# A helical minibinder against a Bacillota dUTPase

The starting design was a 64-residue minibinder that laid two helices against deoxyuridine 5'-triphosphate nucleotidohydrolase (dUTPase) from Bacillota. All structures and changes in binding described here were computed, not measured.

Target sequence: MQLKVKRLEKSGVPPMPVAYQTEGSAGLDLAAAISEPLEINPGEVILIPTGIAVELPGPEFVGLVFARSGLSTREQLGLANGVGVIDSDYRGEIHAPLYNFGKQPRRIEPGQRVAQLVVMPICRVEVAYVTQLGESRRGEGGFGSTGRLIEPEGNVR

Starting binder sequence: GREKAKAFLRLQARQLRFMKRLLANETSPGVRQILRDSIADVKYRMEVVAEKFGLEDFLADILQ

Here is the predicted structure of the unmutated complex.
Amino acid sequence: MQLKVKRLEKSGVPPMPVAYQTEGSAGLDLAAAISEPLEINPGEVILIPTGIAVELPGPEFVGLVFARSGLSTREQLGLANGVGVIDSDYRGEIHAPLYNFGKQPRRIEPGQRVAQLVVMPICRVEVAYVTQLGESRRGEGGFGSTGRLIEPEGNVR
Amino acid sequence: GREKAKAFLRLQARQLRFMKRLLANETSPGVRQILRDSIADVKYRMEVVAEKFGLEDFLADILQ
Repeated sequence: MQLKVKRLEKSGVPPMPVAYQTEGSAGLDLAAAISEPLEINPGEVILIPTGIAVELPGPEFVGLVFARSGLSTREQLGLANGVGVIDSDYRGEIHAPLYNFGKQPRRIEPGQRVAQLVVMPICRVEVAYVTQLGESRRGEGGFGSTGRLIEPEGNVR
Repeated sequence: GREKAKAFLRLQARQLRFMKRLLANETSPGVRQILRDSIADVKYRMEVVAEKFGLEDFLADILQ
């Protein structure tokens, strides 16, 4: 199966690579598509452009964007949204919302790998509106939406 | 502030539960490793933020 990748043109930014690091890698590395180094201060969230857009193989698939391995423990950087979700019909640029939860400023270099993309199968459903749901042990317990970007300490740039 | 940190921790806790559910159903060794690494990263980040804002008890409650 193929992932269609469009590399976006950006003034002063070379085309970003999208590749598995090794044959056994499960994720495609995503690089920072920036023209010059960028500093993320403690408490900041910055949307890092990746310079790419994708077309997933079909509506039975989703893209999940994870932080690059080791980013938290070595750099105290993470994805502010936890795991990014790329819908099969999204054609916009993929961004990595990096959050600096450490005590030191951190620098992102042009072309630095900041995230990875995993393409996964999903189940599609037919929606049926009902007036009652069946009973379960959990009932109405649970937590709301995951799509919101939240900064505990500062603003998004 | 402290209230924004609580909201952040709640979001991270939900993402943690989501990733744990993905891991429970995943069979690819490589994807499983990405999920394990991401789960560890989220846990670490939550602990650092909770300590910074004095929210260790709050964190314990939302992780029940």

On helix 1 of the binder, F8 rested against target Y99 and M19 against target V83. Between them, Q12 and Q15 hydrogen-bonded to the backbone of a target loop, at A80 and N81 respectively. On helix 2, V31, I34, L35 and S38 covered a largely nonpolar patch formed by target A26, F66, Q116 and V118. Farther along, binder D41 met target S72, binder Y44 lay across target S72, T73 and F101, and binder R45 and V48 also bordered F101.

Each trial introduced one or two mutations into the best design so far, termed the parent, and was judged against it.

## The two helical faces and their margins

Trial 1 combined M19→F with Y44→L, and predicted affinity decreased. The mutations put a rigid ring in place of the flexible methionine beside target V83 and removed the aromatic ring that had spanned target S72, T73 and F101. The variant could not be placed reliably on the target, so its new contacts were unknown.

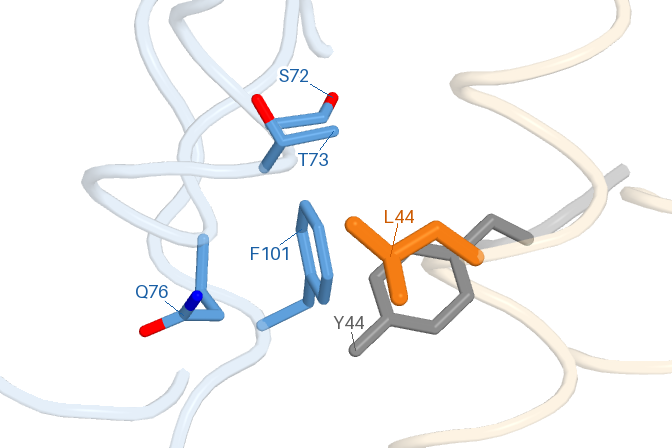
Binder Y44→L beside target S72, T73, Q76 and F101, with the old side chain in gray, the new one in orange and target residues in blue. In every panel, a dashed line is a polar contact in that particular model; the discussion ignores those that don't recur across predictions.

In trial 2, D37→S and V49→T were predicted to diminish binding. Both sites were marginal in the parent, with D37 grazing target S69 and V49 just reaching target Y99 and F101. Threonine may have brought an unwelcome hydroxyl toward those rings, but no dependable binding mode emerged to support this.

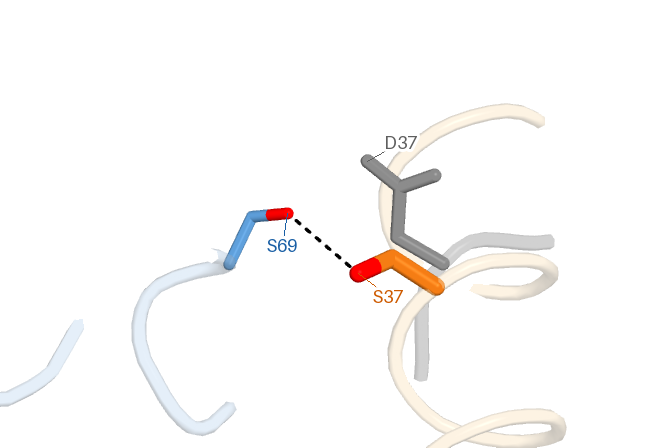
Binder D37→S near target S69.

Trial 3 made the single mutation K4→V, and predicted affinity fell. Binder K4, early in helix 1, had no lasting contact with the target, and the variant's placement was uncertain. The contacts did not explain the result, although valine is generally a poorer helix former than lysine.

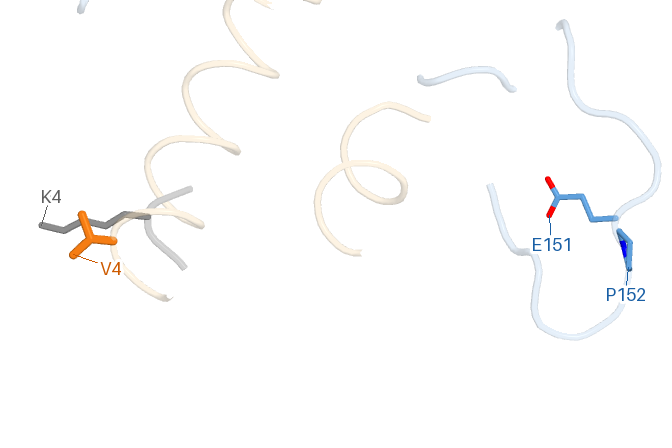
Binder K4→V with target E151 and P152.

L11→Y and Y44→G, paired in trial 4, were expected to reduce affinity. Binder L11 had only brushed target A80, whereas Y44 had covered target S72, T73 and F101. Glycine removed that side chain and may have loosened helix 2, but the modelled complex was too uncertain to show what either mutation did.

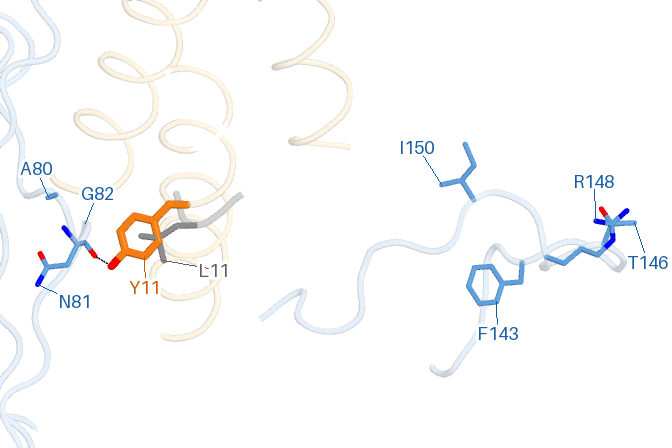
Binder L11→Y beside target A80, N81 and G82.

With D37→I and S38→R in trial 5, predicted affinity fell sharply. Binder D37 had been at the fringe near target S69, while the small S38 sat directly against target F66. A long, charged arginine may not have fitted there, though this remained an inference because the mutations came together and the variant had no well-defined position.

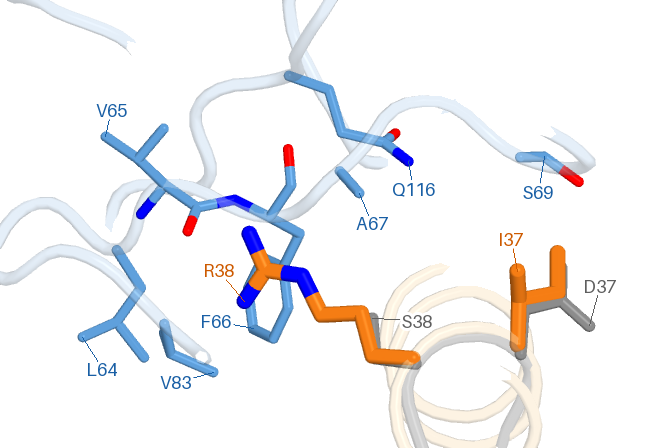
Binder S38→R and D37→I, overlaid on the parent's pose, near target L64, F66, S69, V83 and Q116.

Trial 6 joined R14→L to Y44→L and was predicted to diminish binding. Binder R14 had made no consistent target contact, and the new complex could not be modelled with confidence. All three variants that had lost the ring at position 44 fared worse, suggesting that it mattered beside target F101, although each carried a second mutation.

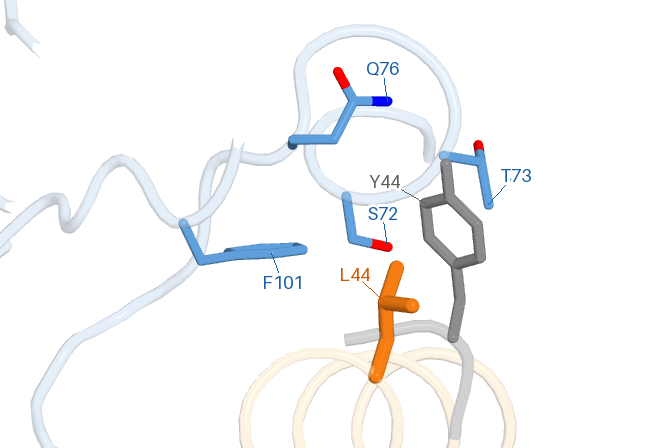
Binder Y44→L among target S72, T73, Q76 and F101.

In trial 7, V31→T alone decreased predicted affinity. The valine had nestled against target A26 and V118. Threonine has nearly the same shape but exchanges a methyl for a hydroxyl, which these nonpolar side chains could not hydrogen-bond with. That was a plausible cost, though the variant's own contacts could not be established.

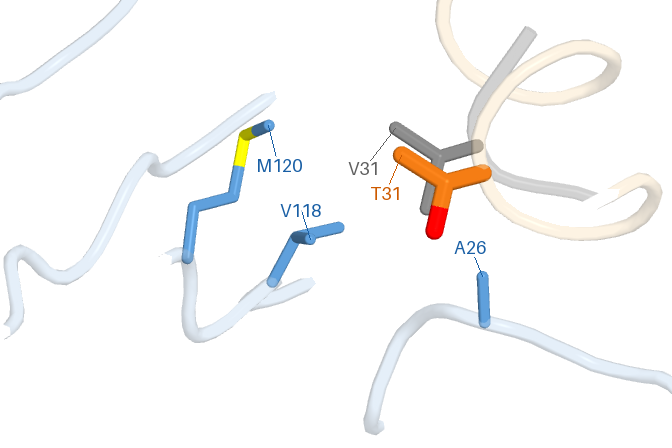
Binder V31→T with target A26, V118 and M120.

## The target's G78–V83 segment and neighboring aromatic rings

Trial 8 introduced L11→Y and Q12→N, and predicted affinity rose substantially. Binder Y11 lay against target N81, where leucine had scarcely reached the loop. The shorter amide of binder N12 kept the hydrogen bond to the backbone of target A80 and added another to G82. Nearby, binder Q15 shifted its packing from target G82 to V83 and gained a backbone hydrogen bond there, binder F18 met target L64, and binder Y44 lost touch with target S72.

Helix 1 thus appeared to fit the loop more closely, although neither mutation could be credited alone. Both were carried forward.

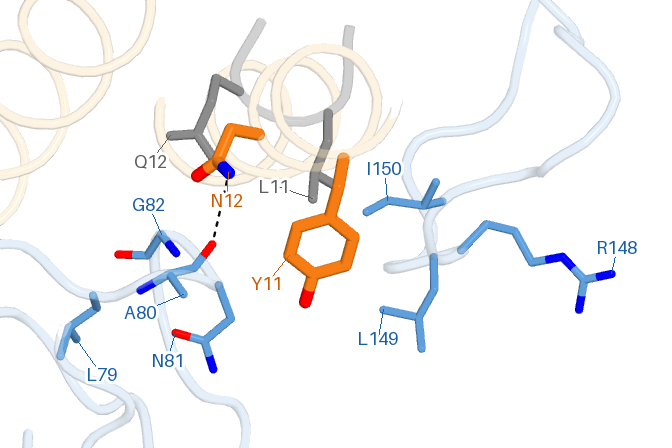
Binder Q12→N and L11→Y along target L79, A80, N81 and G82.

R14→K and R45→Q, in trial 9, were predicted to boost binding greatly. Neither residue at position 14 engaged the target steadily. In the parent, binder R45 had lain against target G78, Y99 and F101 and hydrogen-bonded to the backbone of L79; glutamine kept that bond and the aromatic contacts. Binder D41 also gained a hydrogen bond to target S72, and binder Y44 returned to that serine. Removing a charge from a partly buried site may have helped, but this was not tested separately. The double mutant became the parent.

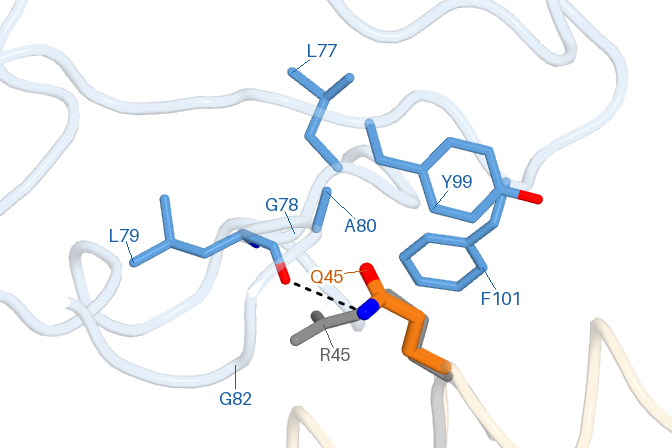
Binder R45→Q with target G78, L79, Y99 and F101.

Trial 10 changed the same position by Q45→M, and predicted affinity increased. Methionine gave up the hydrogen bond to target L79 and instead fitted against target G78, L79, Y99 and F101. The site seemed to reward a flexible, nonpolar side chain more than a polar bond, consistent with the progression from arginine through glutamine. M45 was retained in the parent.

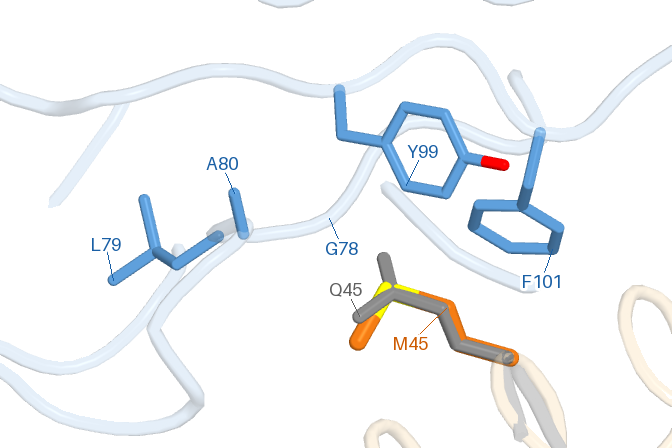
Binder Q45→M among target G78, L79, A80, Y99 and F101.

In trial 11, Q15→L and E26→M were expected to reduce affinity markedly. Leucine touched target G82 and V83 but could not reproduce the glutamine's hydrogen bonds to the backbone of N81 and V83. Binder N12 also lost its bonds to the loop, and binder F8 parted from target A80. Several gains did not compensate: M26, in the binder's own loop, settled against target M120, binder Y11 bonded to the backbone of target N81, and binder Y44 reached target T73.

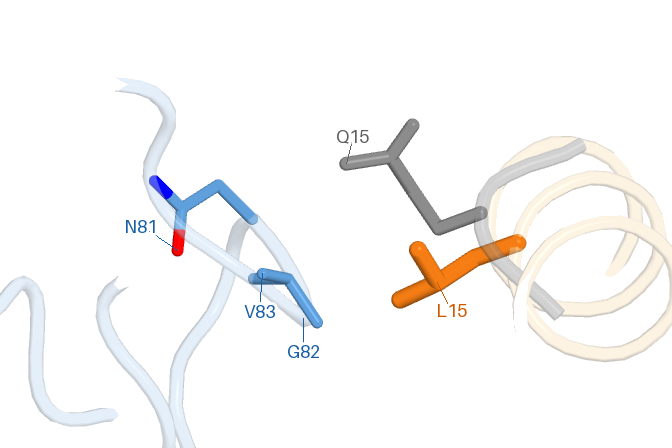
Binder Q15→L beside target N81, G82 and V83.

Trial 12 tested Q15→Y by itself, and predicted affinity fell steeply. Tyrosine preserved contact with target V83 but lost the backbone hydrogen bonds to N81 and V83. New contacts from binder V31 to target A26 and binder I34 to target V118 did not offset this. Together with trial 11, the result suggested that the exposed peptide groups of the loop needed the glutamine amide as a partner, and that bulk was no substitute.

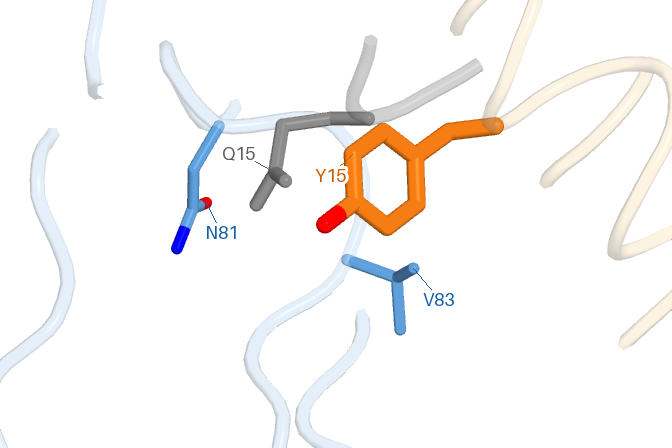
Binder Q15→Y with target N81 and V83.

V48→I, the only mutation in trial 13, left predicted affinity about the same. Both side chains leaned on target F101, and the extra carbon of isoleucine found no new partner. The parent kept its valine.

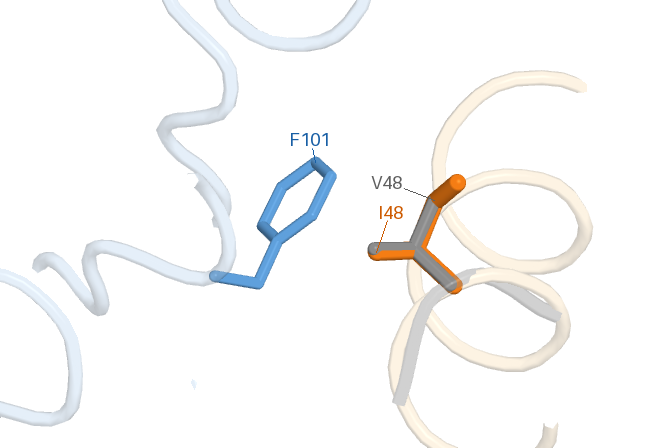
Binder V48→I next to target F101.

Trial 14 paired N12→M with V42→N, with little change in predicted affinity. Methionine replaced the hydrogen bonds to target A80 and G82 with simple contact at G82, and binder N42 touched that glycine as valine had. Packing was lost between binder Q15 and target V83, and between binder M19 and target F66. Unless the mutations offset each other, the bonds made by binder N12 were dispensable. Neither mutation was kept.

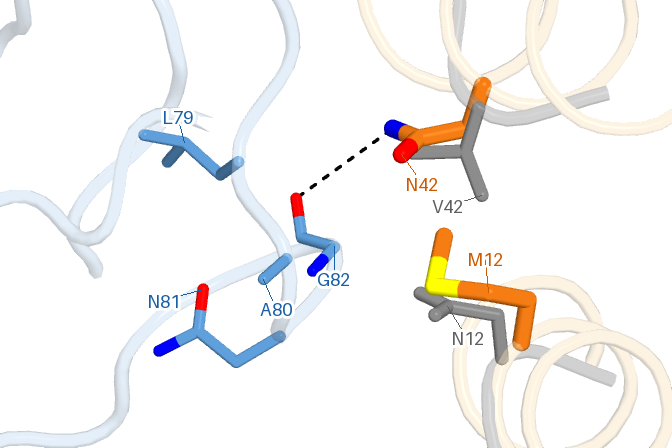
Binder N12→M and V42→N around target L79, A80, N81 and G82.

## Target S72 and the surrounding surface

In trial 15, N12→L and D41→Q had no clear effect on predicted binding. Leucine lost the asparagine's hydrogen bonds and only skimmed the target loop. The longer glutamine at position 41 kept the bond to target S72 and also reached the backbone of R68 and S72, while binder I34 gained contact with target V118. Gains on one helix may have balanced losses on the other, or both sites may have been tolerant. The parent was unchanged.

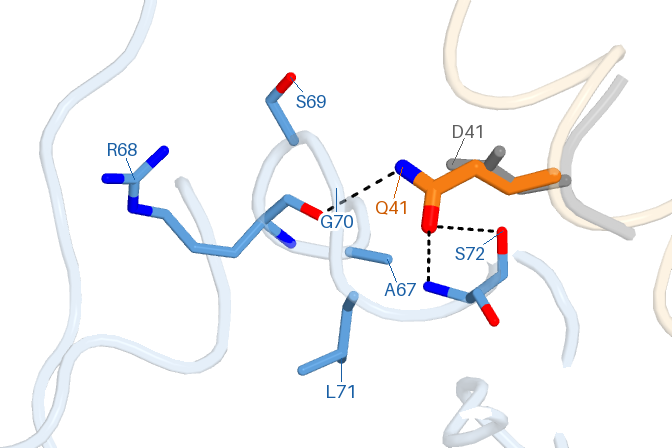
Binder D41→Q alongside target residues A67 through S72.

Trial 16 made R32→K and D41→S, and predicted affinity held roughly level. Binder position 32 had no regular target partner before or after. Serine at position 41 still hydrogen-bonded to target S72, though without the aspartate's packing, suggesting that a negative charge was not required. These mutations were not carried forward.

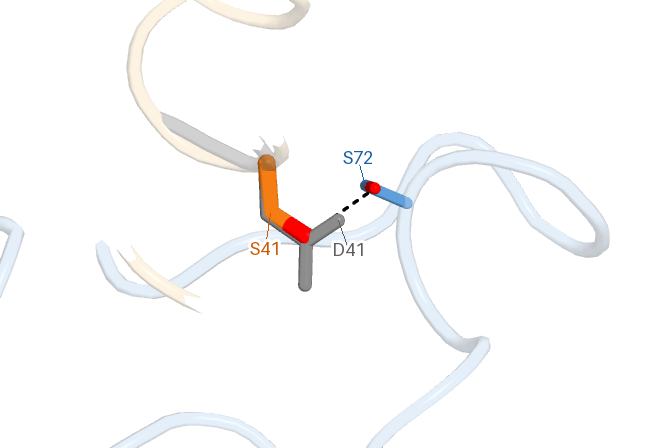
Binder D41→S beside target S72.

D37→S and V42→R, combined in trial 17, were predicted to diminish binding severely. Binder position 37 remained at the edge of target S69. Arginine kept the valine's contact with target G82 and added backbone hydrogen bonds to L79 and G82, but the binder shifted on the target. Its Y11 gained a backbone bond to target N81, while its F8 left target A80 and its N12 lost hold of the loop. Since the smaller asparagine had been tolerated at position 42, the bulk or charge of arginine was a likely cause.

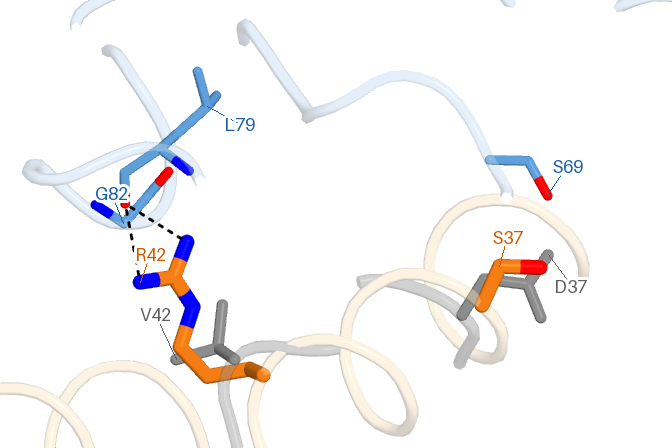
Binder V42→R and D37→S with target S69, L79 and G82.

## The patches around target F66, Y99 and F101

Trial 18 introduced Y11→K and I34→D, and predicted affinity decreased greatly. The mutations removed the ring beside target N81 and put a carboxylate where isoleucine had covered target A26, F66 and Q116. Burying a charge on that patch would probably be costly, but no trustworthy arrangement of the complex was obtained and the two effects could not be separated.

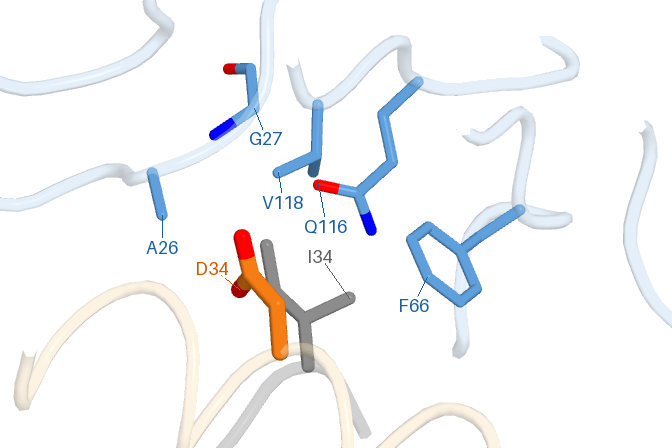
Binder I34→D among target A26, G27, F66, Q116 and V118.

In trial 19, F8→Y and Y44→F were expected to reduce affinity. Binder Y8 retained contact with target A80 and Y99, and binder F44 stayed against target S72 and F101 while adding T73. One ring gained a hydroxyl and the other lost one, but the contacts did not reveal why this was unfavorable.

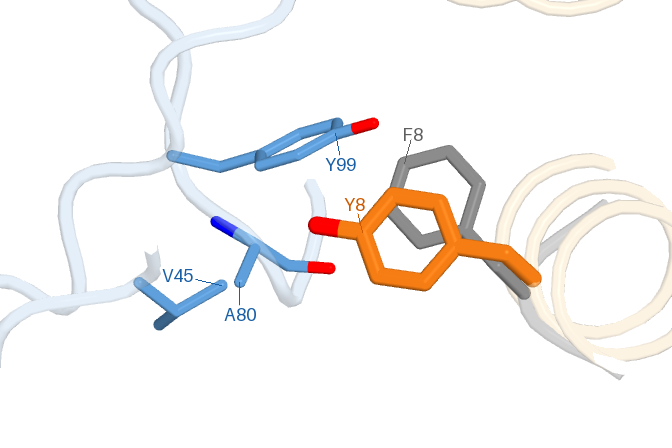
Binder F8→Y with target V45, A80 and Y99.

## The interface as a whole

The best design overall came from trial 10. It differed from the start by L11→Y, Q12→N, R14→K and R45→M, had a much higher predicted affinity, and formed a confidently modelled interface.

Final binder sequence: GREKAKAFLRYNAKQLRFMKRLLANETSPGVRQILRDSIADVKYMMEVVAEKFGLEDFLADILQ

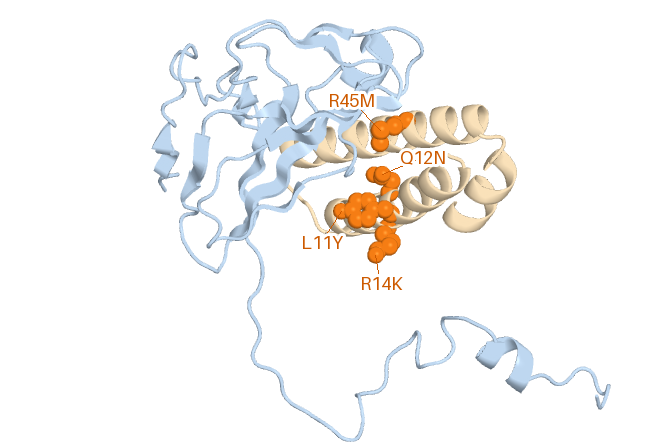
The final complex, with the target in pale blue, the binder in pale orange and side chains that differ from the start as orange spheres.

The predictions favored a binder that hydrogen-bonded to the backbone of the target's A80–V83 loop and covered the nonpolar surfaces on either side. Glutamine at binder position 15 was the clearest polar requirement. Binder Y11 and N12 were favored as a pair, although position 12 accepted nonpolar residues in double mutants. Beside target Y99 and F101, the preferred arrangement was methionine at binder position 45, valine or isoleucine at 48, and the original F8 and Y44. The patch around target A26, F66 and V118 was best served by nonpolar residues at binder position 31 and probably 34, while position 41 accepted several side chains able to hydrogen-bond to target S72.

The predictions argued against replacing the amide of binder Q15 with a hydrophobic or aromatic group, or adding a hydroxyl at position 31. On the weaker evidence of paired mutations, they also disfavored a charge at 34, arginine at 38 or 42, and loss of the ring at 44. Additional hydrogen bonds did not by themselves ensure higher predicted affinity, which seemed to depend more on matching each side chain's size and polarity to the surface beneath it.